# Reading a minibinder interface on a DUF1508 protein

The binder covers a surface made mostly of strands and loops, with a mix of aromatic, aliphatic and charged side chains. It belongs to a DUF1508 domain-containing protein from Apibacter.

Target sequence: MFEIFKDKEGAFFFRLKEKNGQIILESDGYTQKTNCQKGISSVKRNSKNEDRFEVKQASNKKWMFSLKSGNGQLVGTSSYFDSETDAKNGVRTVMKTAPVSETVDLSK

Starting minibinder, 73 residues: NNFAMDEGPGYLVAMTIPEMIERLRHILATRRLSRASRDALAEILDTLEHDEIDAAEFALYKRIVRETLEAEQ

This is the structural model for those sequences.
């Protein structure tokens, strides 16, 4: 499930949550909600192509992945994982769930 | 605002690595924080000052800073 939320400064974010409530992908902040909504659409499109994901080891030795659009623009990032295998499993979860996920707007 | 489908940088709240470094230095110098929050932000600051990181890792750091500061309110 995608959720749209707003921080205290008024920036809009989206996150993709698994059924267990874990956040598997989150955006940067958008100035406008409509662009945040377009970001969700971009995730749904780009998540169908495994080549749009990058799995990497971060500076703290934990693992993460990112999703980029076809022109190389960053669309979302994962949280930390303890292993490369867990990060790769996270990629597969996003590929399977993002295209069919509903969106809940939690911003006000 | 009517746009092409791929969002450009103009839709995002702007934040560069030098701006985050300056922000973190200010926060750590002036705010009273829990030990856990202070340690988390100090580790991020050290990484930004001494390591090259890509846009994806920086985006995750921006998220962590936001969440850490929200927990202190």
């Amino acid at each position: 499930m995608f959720e749209i939320f707003k921080d205290k400064e008024g920036a809009f974010f989206f996150r993709l949550k698994e059924k267990n409530g874990q956040i598997i992908l989150e955006s940067d902040g958008y100035t406008q909600k409509t662009n945040c909504q377009k970001g969700i659409s971009s995730v749904k499109r780009n998540s169908k192509n495994e080549d749009r994901f990058e799995v990497k080891q971060a500076s703290n030795k934990k693992w993460m992945f990112s999703l980029k659009s076809g022109n190389g623009q960053l669309v979302g990032t994962s949280s930390y994982f303890d292993s490369e295998t867990d990060a790769k499993n996270g990629v597969r979860t996003v590929m399977k769930t993002a295209p069919v996920s509903e969106t809940v707007d939690l911003s006000k | 605002n009517n746009f092409a489908m791929d969002e450009g940088p103009g839709y995002l709240v702007a934040m560069t690595i030098p701006e985050m470094i300056e922000r973190l230095r200010h926060i750590l110098a002036t705010r009273r924080l829990s030990r856990a929050s202070r340690d988390a932000l100090a580790e991020i600051l050290d990484t930004l000052e001494h390591d090259e990181i890509d846009a994806a890792e920086f985006a995750l750091y921006k998220r962590i800073v936001r969440e850490t500061l929200e927990a202190e309110q």

All structures and binding outcomes here are computed predictions, not measurements. Each variant is built on the running best and compared with it. Substituted residues are the binder's, and the partners they contact are the target's.

## p.Arg66Leu

Arg66, in the binder's third helix, rests against Phe5 and Phe13 and forms a salt bridge with Glu26. With leucine, predicted binding is far weaker. No reliable complex emerges, plausibly because leucine lacks both arginine's reach and its charge.

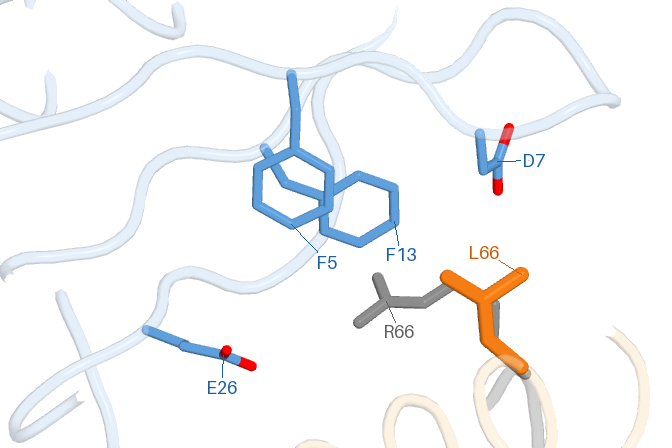
p.Arg66Leu, with the old side chain gray, the new one orange, and target Phe5, Phe13 and Glu26 blue. Only one of the repeated predictions is pictured each time, with dashes for its possible hydrogen bonds; only those that persist from model to model count as bonds in the text.

## p.Arg66Asn

Asparagine replaces the same arginine, and is expected to reduce affinity sharply. It only grazes Asp7 and Phe13, and the salt bridge is gone, suggesting that polarity alone is insufficient.

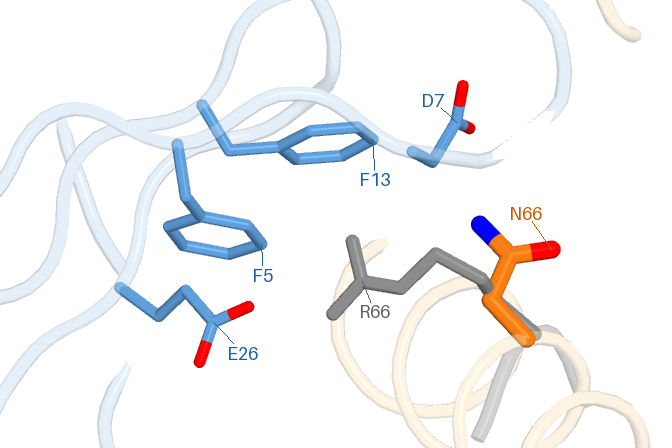
p.Arg66Asn near target Asp7, Phe13 and Glu26.

## p.Ala59Met

Ala59, in helix 3, scarcely reaches Asp28, Leu74 and Thr77. Predicted binding is stronger with methionine, which joins the running best. It settles against all three and Gly76, apparently filling spare room, while binder Arg63 gains hydrogen bonds to the target backbone.

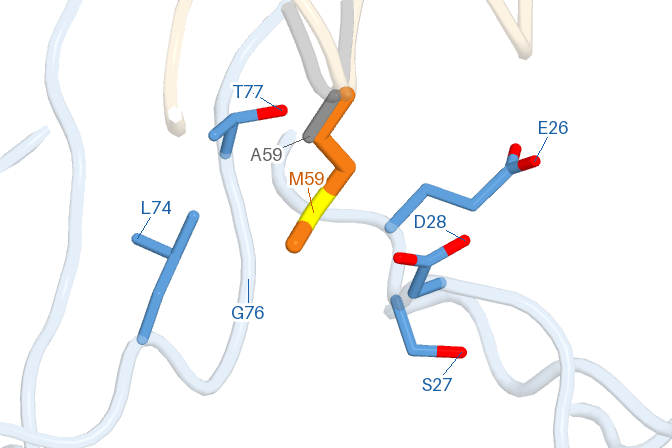
p.Ala59Met among target Asp28, Leu74, Gly76 and Thr77.

## p.Glu57Ser + p.Ile64Arg + p.Arg66Glu

Along helix 3, Glu57 contacts Ala58 and Met64 and hydrogen-bonds to Ser59, Ile64 meets Tyr80, and Arg66 pairs with Glu26. The combination is predicted to be severely damaging. The binder cannot be placed reliably. Repulsion from target Glu26 may contribute, though no substitution is isolated.

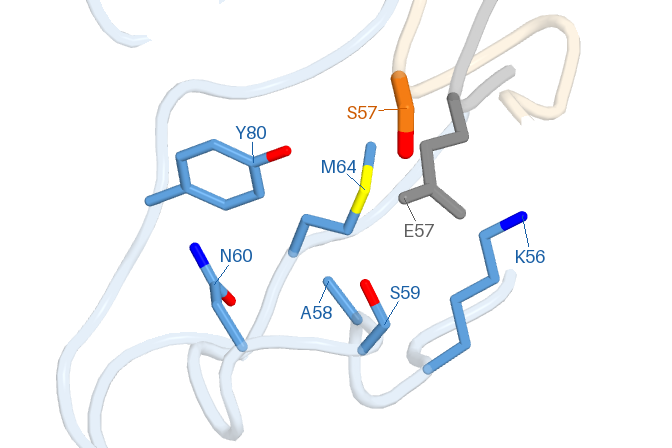
p.Glu57Ser near target Ala58, Ser59 and Met64.

## p.Met5Pro + p.Met59Glu + p.Leu60Met

Loop residue Met5 touches Lys38, Met59 lies between Asp28 and Leu74, and Leu60 meets Met64, Ser79 and Tyr80. Predicted binding is much weaker, and the bound arrangement is uncertain. One possible cost is placing a carboxylate beside target Asp28.

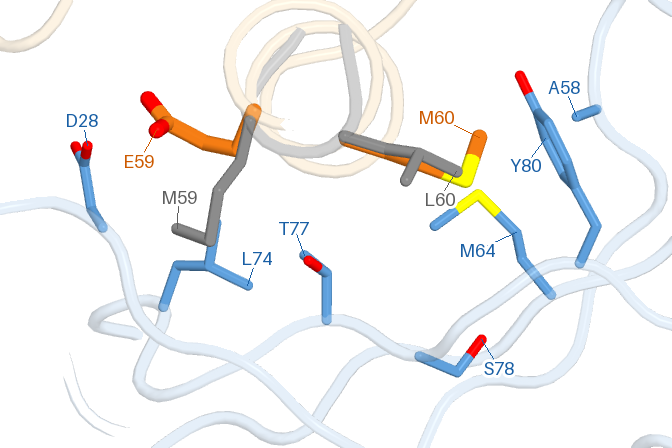
p.Met59Glu + p.Leu60Met near target Asp28, Met64, Leu74 and Tyr80.

## p.Glu57Pro + p.Leu60Phe + p.Ile64Val

The original helix 3 residues together cover target Ala58, Ser59, Met64, Ser79 and Tyr80. Replacing them is expected to reduce affinity greatly. No dependable complex is available to explain this, but proline, lacking a backbone amide hydrogen, may disturb the helix.

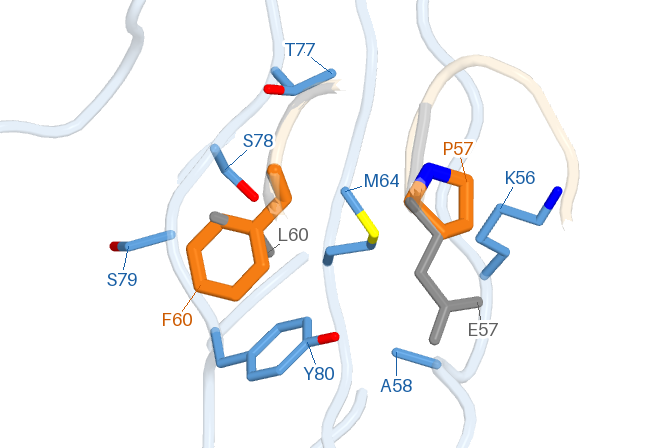
p.Glu57Pro + p.Leu60Phe near target Ala58, Met64 and Tyr80.

## p.Met59Phe

Met59 nestles against Asp28, Leu74, Gly76 and Thr77. Phenylalanine is predicted to be highly damaging. It keeps those partners and adds Ser27, but binder Arg63 loses hydrogen bonds to Glu26 and Thr77. The rigid ring probably crowds this neighbor, one helical turn away.

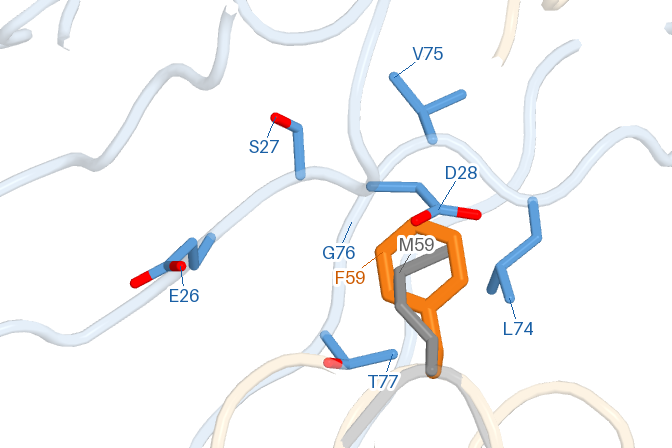
p.Met59Phe among target Ser27, Asp28, Leu74 and Thr77.

## p.Ala4Glu

Ala4 sits in a loop without lasting target contact. Predicted binding is essentially unchanged. Glutamate finds no partner either, and is not retained.

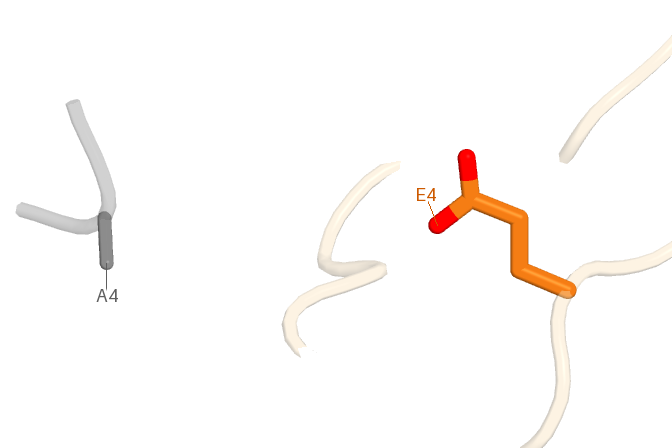
p.Ala4Glu, with the old binder overlaid on the new pose and no target residue close enough to draw.

## p.Ala4Glu + p.Ala55Ser + p.Tyr61Trp

Ala4 has no steady partner, while in helix 3 Ala55 brushes Leu74 and Tyr61 hydrogen-bonds to Ser59. Together, the substitutions weaken predicted binding. Trp61 hydrogen-bonds to Tyr80, but binder Arg63 loses its bonds to the backbone of Glu26 and Thr77, which may outweigh that gain.

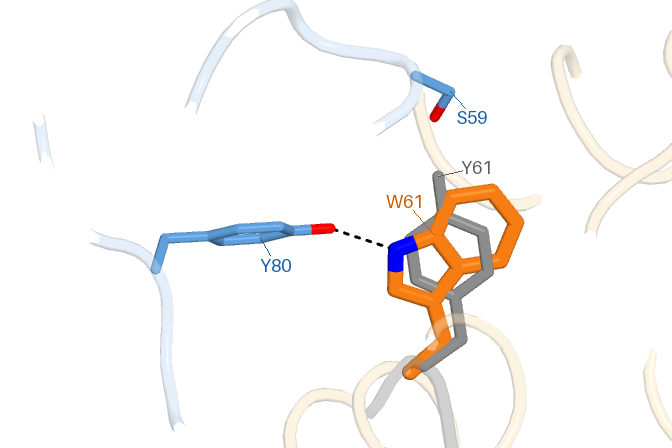
p.Tyr61Trp beside target Ser59 and Tyr80.

## p.Met59Leu

Met59 occupies the patch around Asp28 and Leu74. Leucine is predicted to be tolerated, without gain, so methionine stays. Leucine covers the same residues plus Ser27, suggesting that the site suits a medium-sized, nonaromatic hydrophobic group.

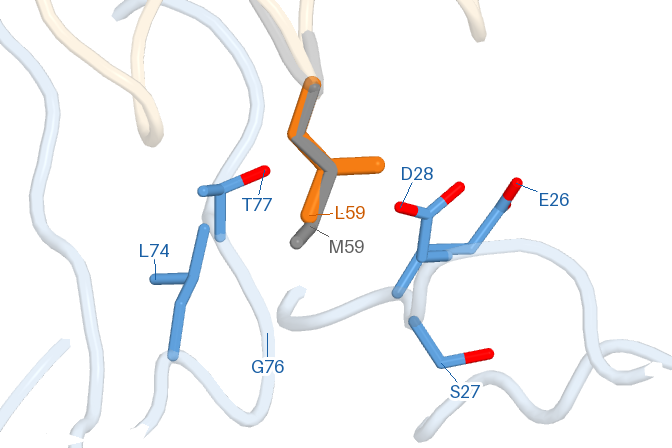
p.Met59Leu among target Ser27, Asp28 and Leu74.

## p.Tyr61Leu

Tyr61 hydrogen-bonds to Ser59. Leucine is expected to enhance affinity and is carried forward. It only skims Tyr80, but binder Asp51 now meets Ser59 and binder Gln73 meets Lys8, so the benefit may be indirect.

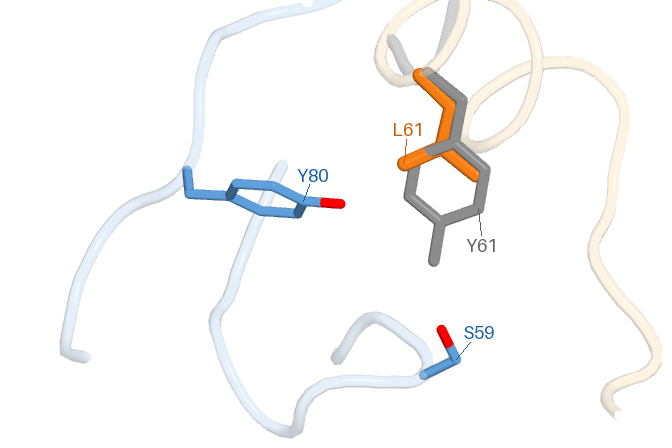
p.Tyr61Leu beside target Ser59 and Tyr80.

## p.Met5Tyr

In the running best, Met5 has no persistent partner. Tyrosine leaves predicted binding about level. It also fails to engage the target, and methionine remains.

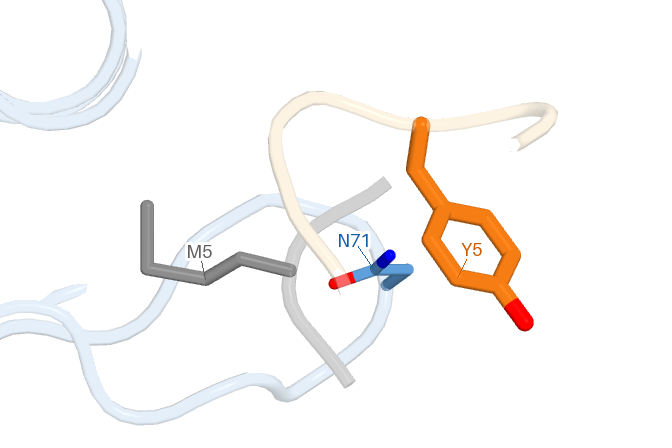
p.Met5Tyr near target Asn71, with the old binder overlaid on the new pose.

## p.Ala4Ser + p.Asp6Arg + p.Tyr11Gly

In the loop, Ala4 lacks a partner and Asp6 grazes Gln73. Tyr11, in strand 2, leans on Asn35 and hydrogen-bonds through its backbone to Thr31. The set is predicted to be advantageous and becomes the running best.

Gly11 keeps the backbone bonds, which need no side chain, while Arg6 brushes Thr31 and Ser4 stays unengaged. Binder Met5 gains contact with Gly10 and Ala11, and binder Glu7 hydrogen-bonds to Thr31. This segment may fit more closely, though no single substitution can take the credit.

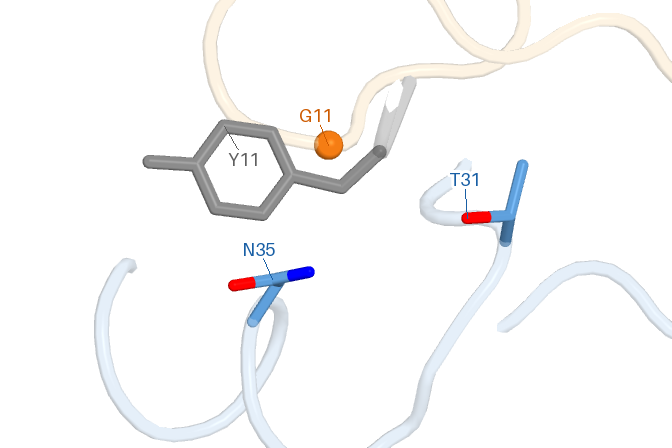
p.Tyr11Gly beside target Thr31 and Asn35.

## p.Val13Ile

Val13, in strand 2, pairs its backbone with Gly29 and touches Thr31. Expected affinity hardly moves, so valine stays. Isoleucine contacts Ala11, Gly29 and Tyr30 and preserves the backbone bond, which may matter more than the exact side chain.

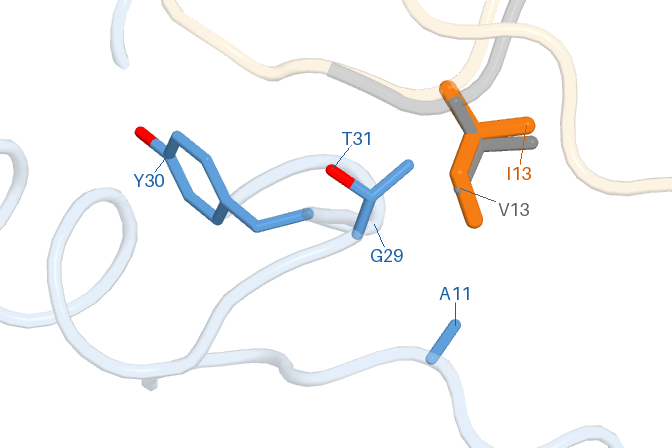
p.Val13Ile near target Ala11, Gly29 and Tyr30.

## p.Ile53Phe

Loop residue Ile53 makes glancing contact with Ser59. Phenylalanine is predicted to be neutral and is not kept. Its ring finds no steady partner, consistent with a peripheral position.

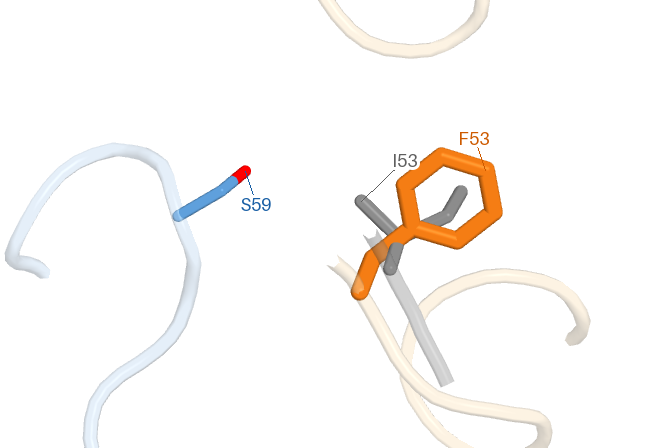
p.Ile53Phe near target Ser59.

## p.Thr47Gln + p.Asp54Glu + p.Arg63Tyr

Thr47, in helix 2, grazes Ser59, and loop residue Asp54 pairs with Lys56. Arg63 forms a salt bridge with Glu26 and hydrogen-bonds to the backbone of Glu26, Thr77 and Ser78. Predicted binding is weaker for this variant.

Gln47 makes only light contacts and binder Glu54 keeps its salt bridge, but Tyr63 merely rests against Glu26. Binder Arg66 also loses its bridge to Glu26. Loss of this polar network is the likeliest cause, although the substitutions are not separated.

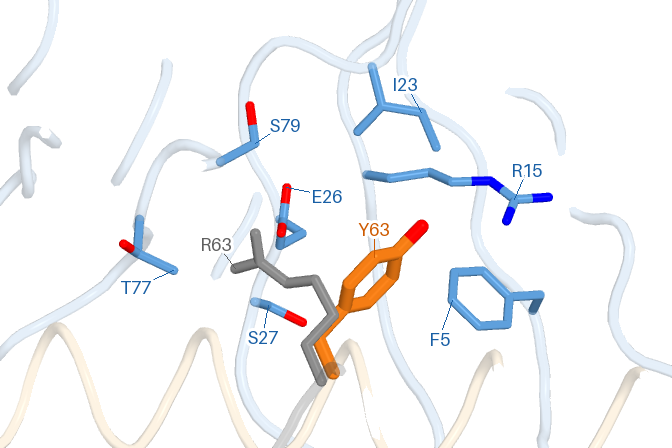
p.Arg63Tyr near target Glu26, Thr77 and Ser79.

## p.Leu60Tyr

Leu60 lies against Met64, Ser79 and Tyr80. Tyrosine is expected to reduce affinity. It keeps the latter two contacts but loses Met64, and binder Ile64 parts from Tyr80. The larger, more polar ring probably fits this patch poorly.

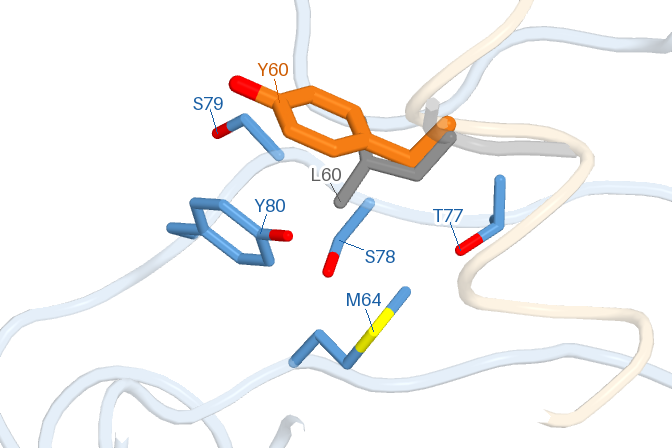
p.Leu60Tyr among target Met64, Ser79 and Tyr80.

## p.Leu12Arg

Leu12, in strand 2, touches Asp28 and Tyr30. Predicted binding is much the same with arginine, so leucine stays. Arg12 hydrogen-bonds to Tyr30 and the Leu74 backbone, gains perhaps offset by the cost of stripping water from its charge.

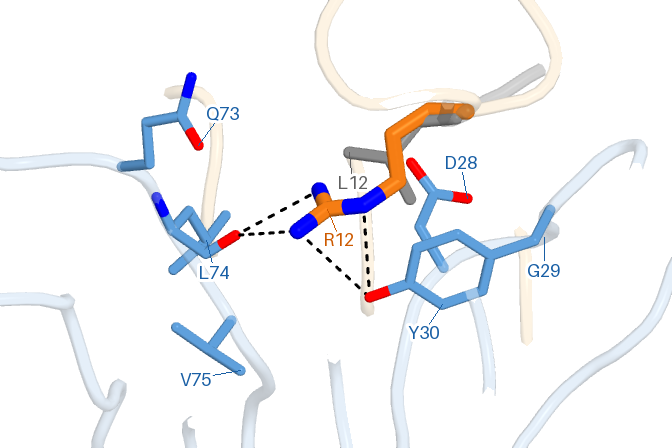
p.Leu12Arg near target Asp28, Tyr30 and Leu74.

## The resulting design

The overall best carries p.Ala4Ser + p.Asp6Arg + p.Tyr11Gly + p.Ala59Met + p.Tyr61Leu, and its predicted binding is far stronger than that of the start.

Final sequence: NNFSMREGPGGLVAMTIPEMIERLRHILATRRLSRASRDALAEILDTLEHDEIDAAEFMLLKRIVRETLEAEQ

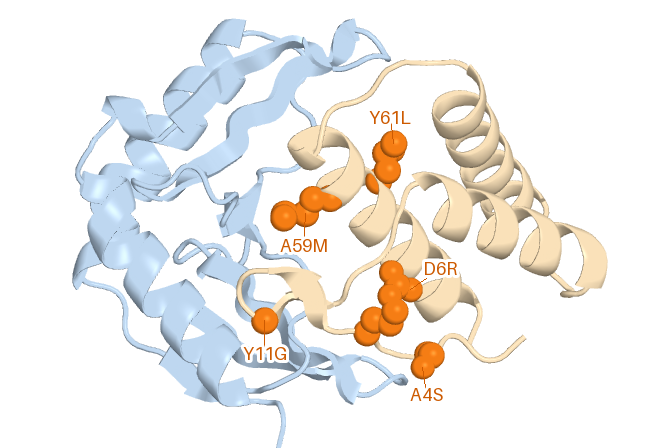
The final complex, with the target pale blue, the binder pale orange, and side chains that differ from the start as orange spheres.

## What this target wants

The predictions favor an interface carried by binder helix 3. Arginines at 63 and 66 suit target Glu26, with the first also reaching backbone groups and the second lying against two phenylalanines. Binder position 59 favors methionine or leucine, and positions 60 and 61 favor leucine over tyrosine. Binder Asp54 and Glu57 pair with Lys56, Lys62 pairs with Asp28, and Ile64 covers Tyr80, although none is tested alone.

Binder strand 2 adds backbone pairing from positions 11 and 13 to target Thr31 and Gly29, and appears more permissive about side chains. The predictions argue against shortening binder Arg66, placing aromatic rings at 59 or 60, and accepting new contacts at the expense of the hydrogen bonds made by Arg63.